Designing a minibinder against a phage tail protein

The starting design is a 79-residue minibinder with two helices joined by a loop. Its target is a phage tail protein from Cytophagales, possibly just one domain of it. All structures here are computed, and every effect on binding comes from calculation rather than experiment.

Target sequence: MLEKVYQSKFAVINVDNSKFFASITWTENTTHLEDQVYRKEVLNWIEAMKKCQAKYVLDDARLFNMPIAPETQEWVAKVNSESGLESLERYAMLMPEDYISRLSASQNITEAAAQRVEEATVMVRQFDARDKAIIWLGVEVA

Starting binder: MSEREEREKERRRLKIRRAALTPMFFLRLHAIFMKNGVTGEEKSWDDLSDEAKEELREALENFDEMVDDVEEKLEELKN

Predicted complex (target, then binder):
């Protein structure tokens, strides 16, 4: 059963320990999110995933609007890699719908960057619909 | 911990780092669209102002550089 384990103005974290499932839902208040506060939210999210030994993760960023600096982008990738998320098998990220649709329908960025954007990893995938993400994760959650 | 186990853990760390870069890049692109008020059904790269296109080019360069760095490190861990 899903249990809310964290809530802030910017994010809600739910966990189902019996299914090794964790989810974060970012809120529209992230429009006003400053970098140092965002980094604290990320660390709280990482701790939640580690505590429940998450195998299947849903990161719902559909309402996420914070401008992310390149230094922050690199920092998030680094701390996720260094945090020893040993149990992680699948990480589904829900993207803002209009972004995903527009990238697939709009004009090209460079061919090299486009190829790198389209490369799927075994572990992490982007989705525009929650039900598609849940199917890929292979878990029965509400 | 053996050298093999340490190398396998480092390879996993780098793969996670690589995997995280793509969704962070998408969130950064989304912020560029929102900042520049590009809304509606036909949001695209062509709808961006010259300033927004410069921000996009920078974001692409940052992404490419971060991916190159990780992939180079992954290559160093082969065999």
């Amino acid at each position: 059963m899903l249990e809310k384990v964290y809530q802030s103005k910017f994010a809600v974290i739910n966990v189902d320990n019996s299914k090794f499932f964790a989810s974060i839902t970012w809120t529209e208040n992230t429009t006003h999110l400053e970098d140092q506060v965002y980094r604290k939210e990320v660390l709280n999210w990482i701790e939640a995933m580690k505590k429940c030994q998450a195998k299947y993760v849903l990161d719902d960023a559909r309402l996420f609007n914070m401008p992310i600096a390149p230094e922050t982008q690199e920092w998030v990738a680094k701390v996720n890699s260094e945090s020893g998320l040993e149990s992680l098998e699948r990480y589904a990220m829900l993207m803002p719908e209009d972004y995903i649709s527009r990238l697939s329908a709009s004009q090209n960025i460079t061919e090299a960057a486009a190829q790198r954007v389209e490369e799927a990893t075994v572990m992490v995938r982007q989705f525009d619909a929650r039900d598609k993400a849940i199917i890929w994760l292979g878990v029965e959650v509400a | 911990m053996s050298e093999r186990e340490e190398r396998e853990k480092e390879r996993r760390r780098l793969k996670i780092r690589r995997a995280a870069l793509t969704p962070m890049f998408f969130l950064r692109l989304h912020a560029i669209f929102m900042k520049n008020g590009v809304t509606g059904e036909e949001k695209s790269w062509d709808d961006l102002s010259d300033e927004a296109k410069e921000e996009l080019r920078e974001a692409l360069e940052n992404f490419d550089e971060m991916v190159d760095d990780v992939e180079e490190k992954l290559e160093e861990l082969k065999n």

The binder's first helix supplies most of the interface, laying Met24, Phe26 and Leu27 against a largely nonpolar surface that includes target Ile68, Met93 and Met95. The loop reaches target Arg102, and the second helix meets target Pro70, Ile109 and Arg116.

Each step alters the baseline, the best design so far. Replaced residues belong to the binder, and the partners they touch belong to the target.

Q: Phe25 rests against target Val117, loop residue Glu42 has no steady partner, and Asp64 forms a salt bridge with Arg116. Do Phe25Val, Glu42Ser and Asp64Pro reduce predicted affinity?

A: Yes, sharply, and no reliable bound arrangement emerges. Proline may disrupt the second helix, but the three replacements cannot be separated.

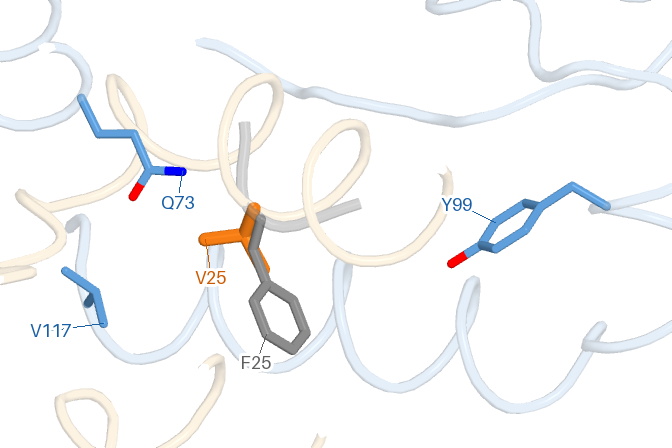
Phe25Val near target Gln73, Tyr99 and Val117, with the old side chain gray, the new one orange and target residues blue. Throughout, dashed lines are the polar contacts of just the one model drawn; the text goes by what most predictions agree on, which may be fewer bonds.

Q: Arg28, in the first helix, leans on target Pro70. Which way does predicted affinity move with Arg28Trp?

A: Downward. Tryptophan meets Gln73 instead, and binder Arg12, Ile16 and Phe63 lose contacts, suggesting that the rigid ring shifts the binder's seating.

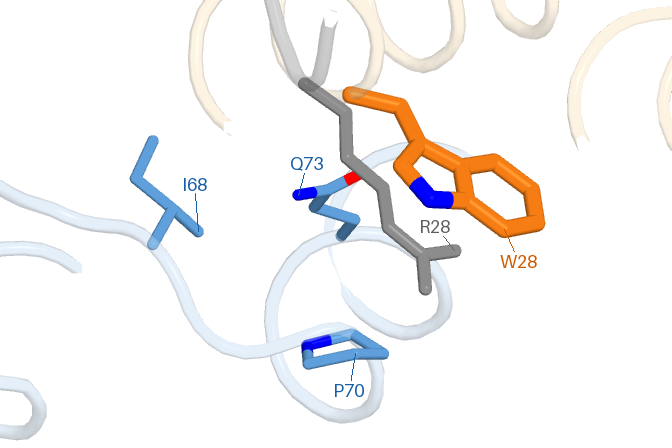
Arg28Trp near target Ile68, Pro70 and Gln73.

Q: Lys15, in the first helix, has no steady partner, while Asp64 pairs with target Arg116. How does Lys15Gln with Asp64Leu rank in predicted binding?

A: Above the baseline, so both carry forward. Gln15 remains free, while Leu64 lies against Ala113 and Arg116. Nonpolar contact and leucine's liking for helices may outweigh the lost salt bridge, though neither replacement is tested alone.

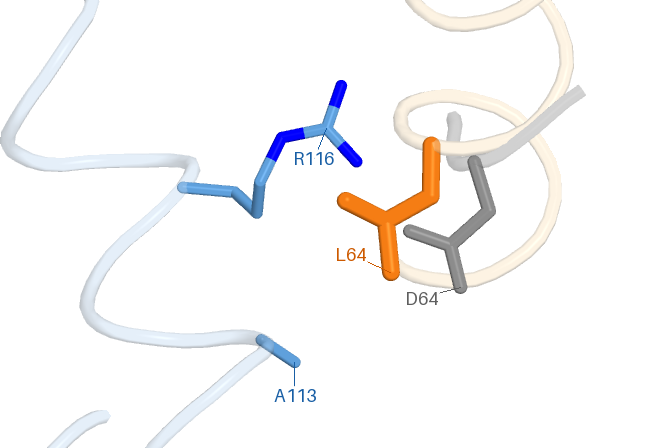
Asp64Leu beside target Ala113 and Arg116.

Q: In the first helix, Leu29 touches target Leu103 and Phe33 touches Tyr99. Do Leu29Ala and Phe33His reduce predicted affinity?

A: Yes, greatly, leaving no dependable model of the complex. Shrinking one side chain and making the other polar probably strips nonpolar cover from this target helix.

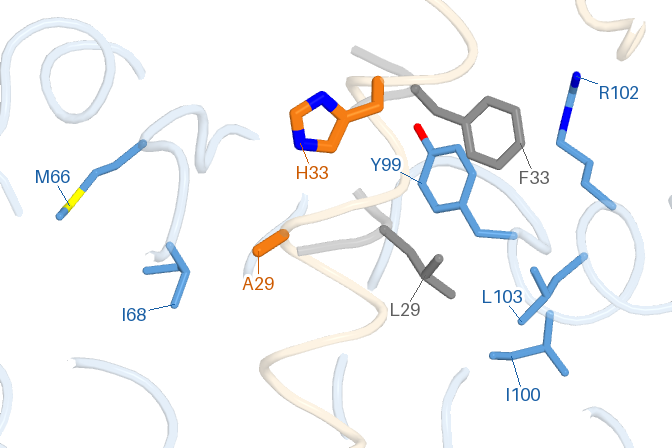
Leu29Ala and Phe33His, overlaid on the earlier design's pose, near target Tyr99, Ile100 and Leu103.

Q: Met34, late in the first helix, only grazes target Asn65. Where does Met34Phe take predicted affinity?

A: It stays about level, and the baseline stands. The ring settles against Asn65, but a polar partner presumably offers it little reward.

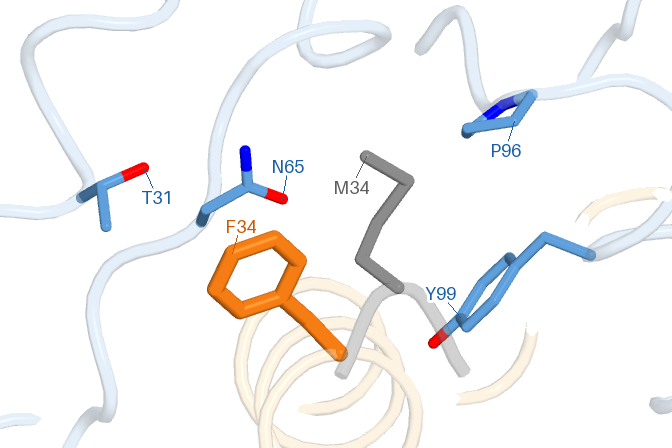
Met34Phe near target Asn65, Pro96 and Tyr99.

Q: Loop residue Lys43 hydrogen-bonds through its backbone to target Arg102. How does Lys43Phe rank in predicted binding?

A: About level with the baseline, so it is not kept. The ring lies against Arg102 in place of that bond, and gains and losses elsewhere may cancel.

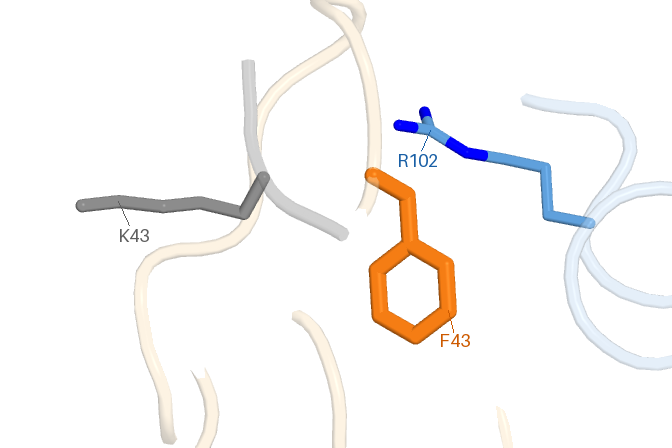
Lys43Phe beside target Arg102.

Q: Leu29 contacts target Leu103, and Met34 brushes Asn65. Do Leu29Gln and Met34Asn reduce predicted affinity?

A: Yes. Gln29 meets Arg102 instead, and Asn34 hydrogen-bonds to Asn65. Both variants lacking Leu29 fall behind, hinting that its nonpolar contact matters, although each carries a second replacement.

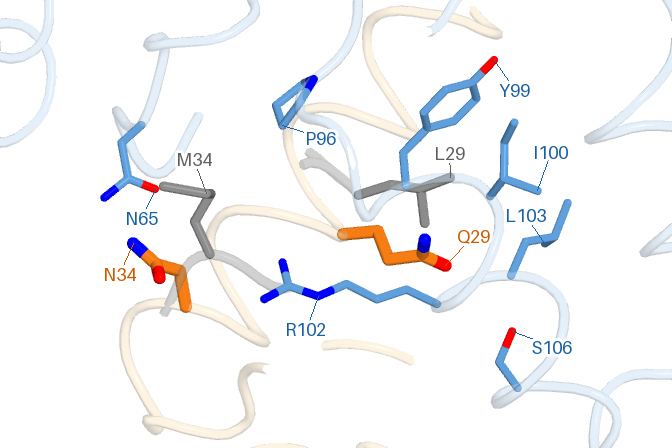
Leu29Gln and Met34Asn near target Asn65, Arg102 and Leu103.

Q: Arg17, in the first helix, lies along target Ala77, Lys78 and Ser81, while Glu71, in the second, pairs with Arg116. Which way do Arg17Glu and Glu71Lys move predicted affinity?

A: Upward, and both join the baseline. Glu17 keeps its neighbors and forms a salt bridge with Lys78. Lys71 pairs with Glu119, though it sits near the like-charged Arg116. Better overall charge matching is a plausible explanation.

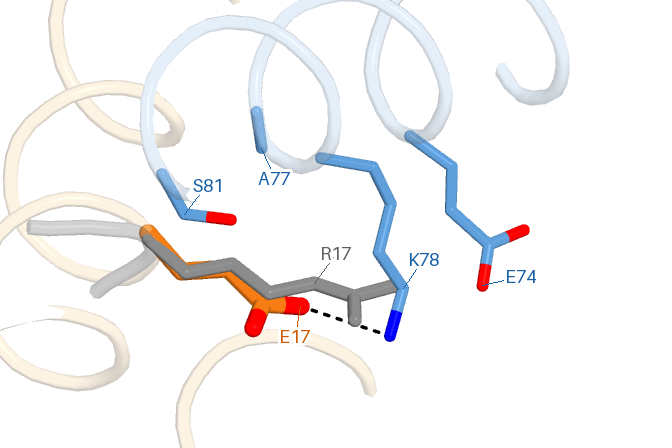
Arg17Glu near target Ala77, Lys78 and Ser81.

Q: Phe25 touches target Ala113 and Val117, Phe33 spans Tyr99, Arg102 and Leu103, and second-helix Leu56 meets Leu103. How does the variant with Phe25Ile, Phe33Met and Leu56Phe rank in predicted binding?

A: Far below the baseline. Ile25 has no steady partner, Met33 retains only Tyr99, and Phe56 still touches Leu103. Losing the broad ring at 33 may contribute, as it may with histidine, but that change is never isolated.

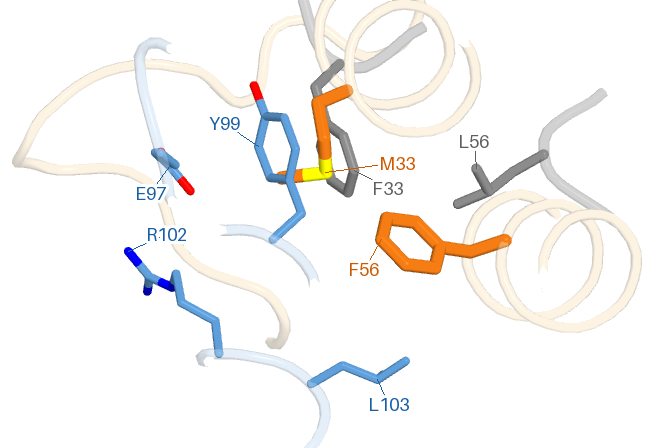
Phe33Met and Leu56Phe near target Tyr99, Arg102 and Leu103.

Q: Glu17 pairs with target Lys78. Further along the first helix, Leu27 nestles among Phe64, Met93 and Met95, and Ala31 skims Met66 and Pro67. Do Glu17Gln, Leu27Phe and Ala31Ile reduce predicted affinity?

A: Yes. Gln17 keeps only Ser81, Phe27 trades Met95 for Ala61 and Ile68, and Ile31 meets Pro67. The lost salt bridge or the added bulk could be responsible.

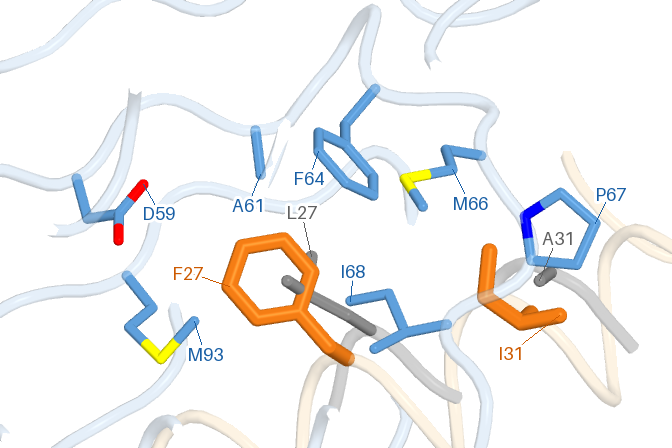
Leu27Phe and Ala31Ile near target Phe64, Pro67, Ile68 and Met93.

Q: With Leu27 in that same nonpolar pocket and Ala31 just reaching target Met66 and Pro67, where do Leu27Glu and Ala31Tyr take predicted affinity?

A: Downward. Glu27 hydrogen-bonds to Tyr38 but brings its negative charge close to Asp59, while Tyr31 spreads over Asn65, Met66 and Pro67. Burying an acid near another acid is probably costly, though tyrosine may share the blame.

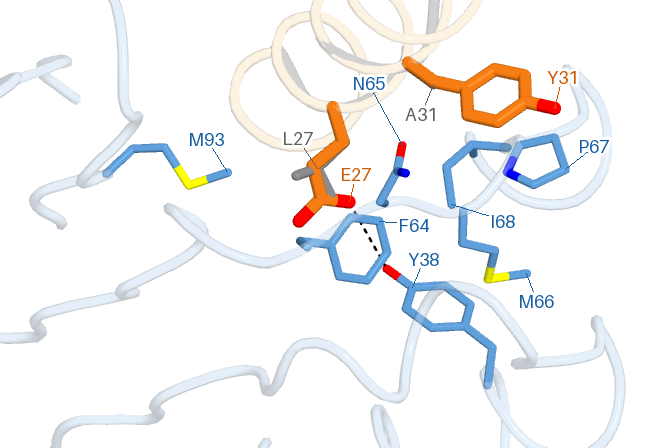
Leu27Glu and Ala31Tyr near target Tyr38, Phe64, Met66 and Pro67.

Q: Ala31 makes only glancing contact with target Met66 and Pro67. How does Ala31Pro alone rank in predicted binding?

A: Far below the baseline, with no trustworthy bound structure. Proline cannot donate a backbone hydrogen bond and probably distorts the main binding helix.

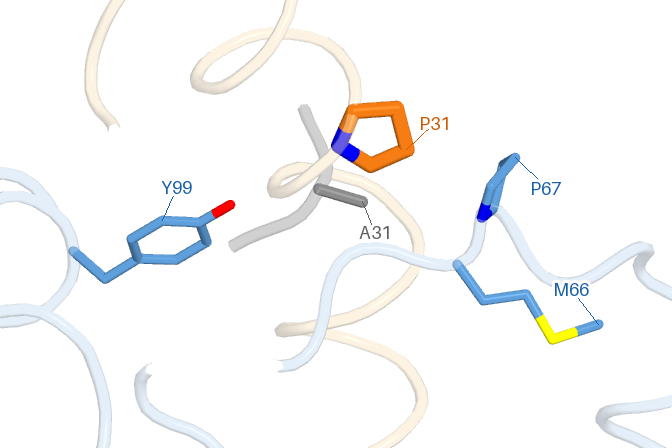
Ala31Pro near target Met66, Pro67 and Tyr99.

Q: Asp68, in the second helix, forms a salt bridge with target Arg116. Does Asp68Val reduce predicted affinity?

A: Yes. Valine finds no steady partner. Unlike leucine at 64, it appears to give up a charge pair without supplying a contact of its own.

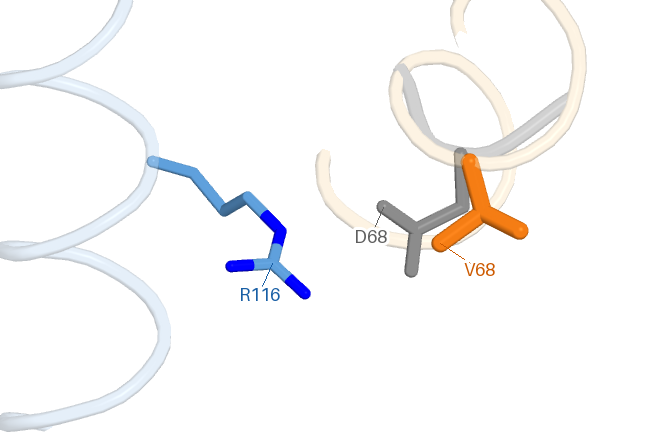
Asp68Val beside target Arg116.

Q: Pro23, within the first helix, sits against target Tyr91, Met93 and Val124. Which way does Pro23Gly move predicted affinity?

A: Upward, and it carries forward. Glycine hardly reaches Met93 and Val124, so its own contacts do not explain the gain. Removing proline may let the helix settle differently, since binder Arg18 now meets target Ala120 and binder Phe26 meets target Arg125.

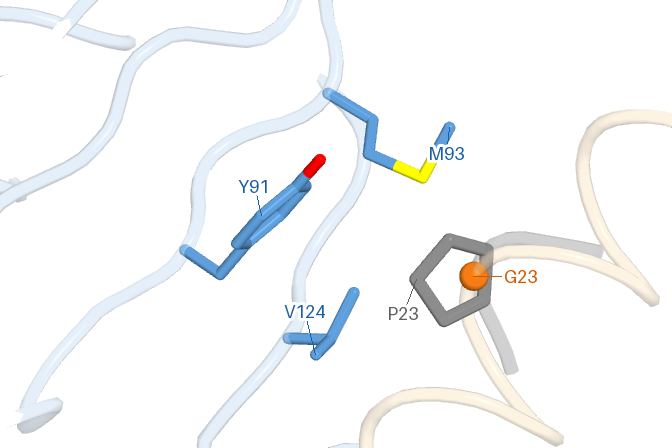
Pro23Gly near target Tyr91, Met93 and Val124.

Q: Ala31 brushes target Met66 and Pro67, and second-helix Phe63 covers Val117 and Ala120. How does Ala31Arg with Phe63Met rank in predicted binding?

A: Below the baseline. Arg31 hydrogen-bonds to Asn65 and touches Pro67, but Met63 only skims Gln73 and Ala120. Lost aromatic contact, crowding at 31, or both may explain the drop.

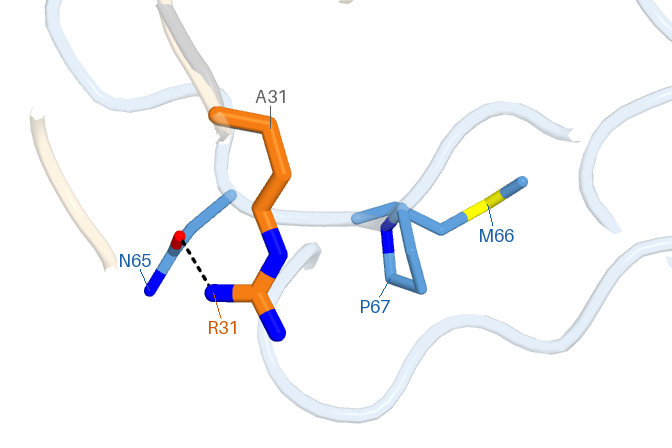
Ala31Arg near target Asn65, Met66 and Pro67.

Q: His30, in the first helix, touches target Met95, Pro96 and Tyr99, and hydrogen-bonds to Tyr99 and the backbone of Ala61 and Phe64. Does His30Ile reduce predicted affinity?

A: No, it leaves it about as is, and histidine stays. Isoleucine touches Met95, Pro96 and Tyr99 without the hydrogen bonds, suggesting that fit matters more than polarity here.

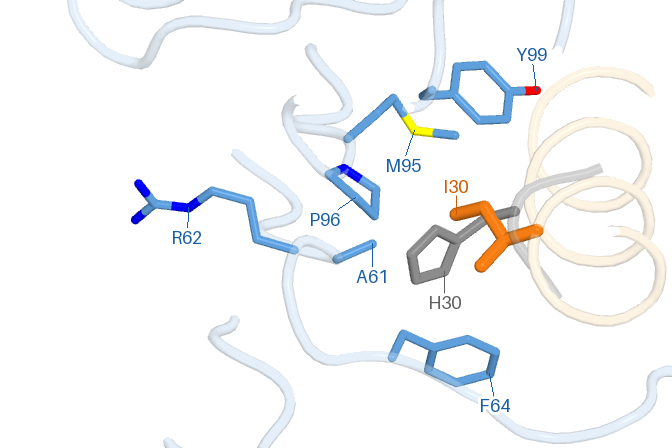
His30Ile near target Phe64, Met95, Pro96 and Tyr99.

Q: Phe25 now touches target Ile100, loop residue Ser44 grazes Arg102, and second-helix Arg57 has no steady partner. Where do Phe25Asn, Ser44Glu and Arg57Gln take predicted affinity?

A: Upward, and all three are kept. Asn25 only brushes Gln73 and Ile100, Glu44 has no steady partner, and Gln57 meets Ile109. The salt bridge from binder Glu17 to target Lys78, which had lapsed, returns. The contacts single out no cause, but a ring at 25 appears dispensable here.

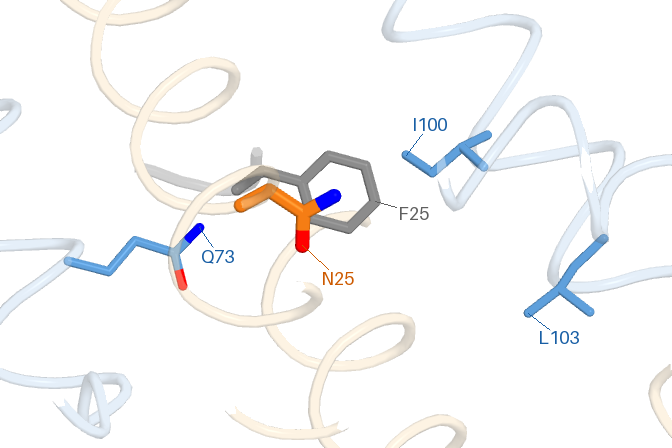
Phe25Asn near target Gln73, Ile100 and Leu103.

Q: His30 sits against target Met95, Pro96 and Tyr99, hydrogen-bonding to Tyr99 and the Phe64 backbone. How does His30Trp rank in predicted binding?

A: Far below the baseline. Tryptophan extends to Asp98 and loses the hydrogen bonds, while binder Ile16, Glu17 and Ala19 shed contacts. Since isoleucine manages without those bonds, excess size is the likelier problem.

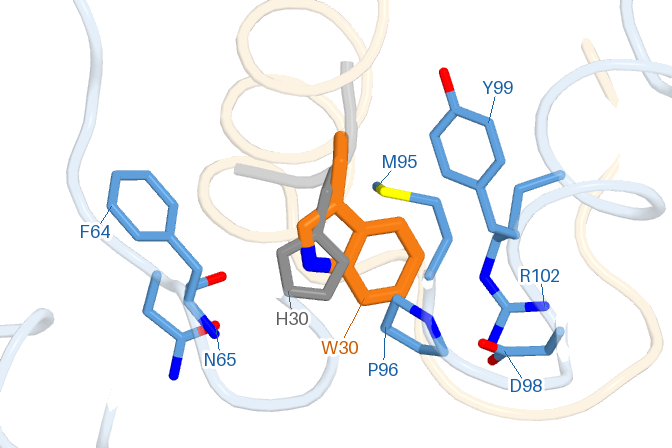
His30Trp near target Met95, Pro96, Asp98 and Tyr99.

Q: First-helix Ile16 touches target Asn80, Ser81, Leu85 and Met123, and Gln57 touches Ile109. Do Ile16Val and Gln57Asn reduce predicted affinity?

A: No, it stays about the same, and the baseline is retained. Val16 loses Leu85 and Asn57 scarcely reaches Ile109, so these contacts seem to tolerate trimming.

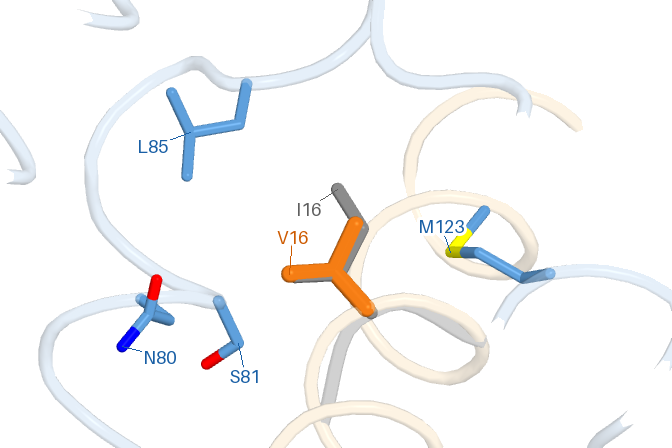
Ile16Val near target Asn80, Ser81, Leu85 and Met123.

The best design overall carries Lys15Gln, Arg17Glu, Pro23Gly, Phe25Asn, Ser44Glu, Arg57Gln, Asp64Leu and Glu71Lys. Its predicted binding is far better than the start's, and its interface is modelled with confidence.

Final binder: MSEREEREKERRRLQIERAALTGMNFLRLHAIFMKNGVTGEEKEWDDLSDEAKEELQEALENFLEMVDDVKEKLEELKN

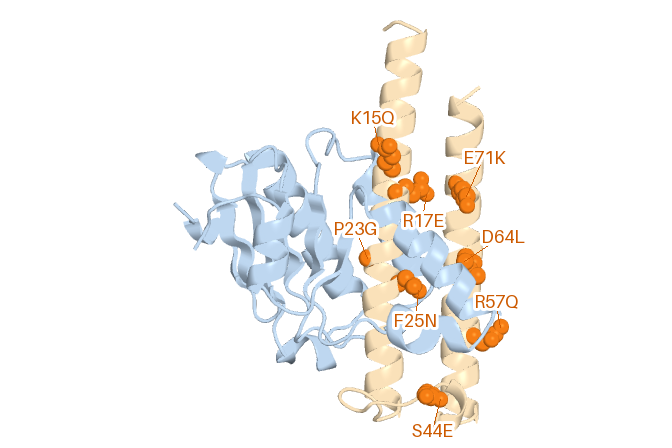
The final complex, with the target pale blue, the binder pale orange and side chains that differ from the start shown as orange spheres.

The predictions favor a nonpolar core along the binder's first helix. Met24 and Phe26, never varied, sit beside Leu27, which fills the pocket of target Phe64, Met93 and Met95. Binder Leu29 and Phe33 cover the target helix bearing Tyr99 and Leu103. On the second helix, binder Phe63 and Leu64 cover the stretch from target Ile109 to Val117. Much of this evidence comes from combined replacements.

Around that core, they favor complementary charges: binder Glu17 for target Lys78, binder Asp68 for target Arg116, and binder Lys71 for target Glu119. Size also appears to matter, with glycine preferred to proline at binder position 23, a medium side chain at 30 and alanine at 31.

The predictions argue against proline within the binding helices, tryptophan at binder position 28 or 30, and probably an acid at 27. Extra contacts alone do not ensure better predicted binding, as phenylalanine at binder position 34 shows.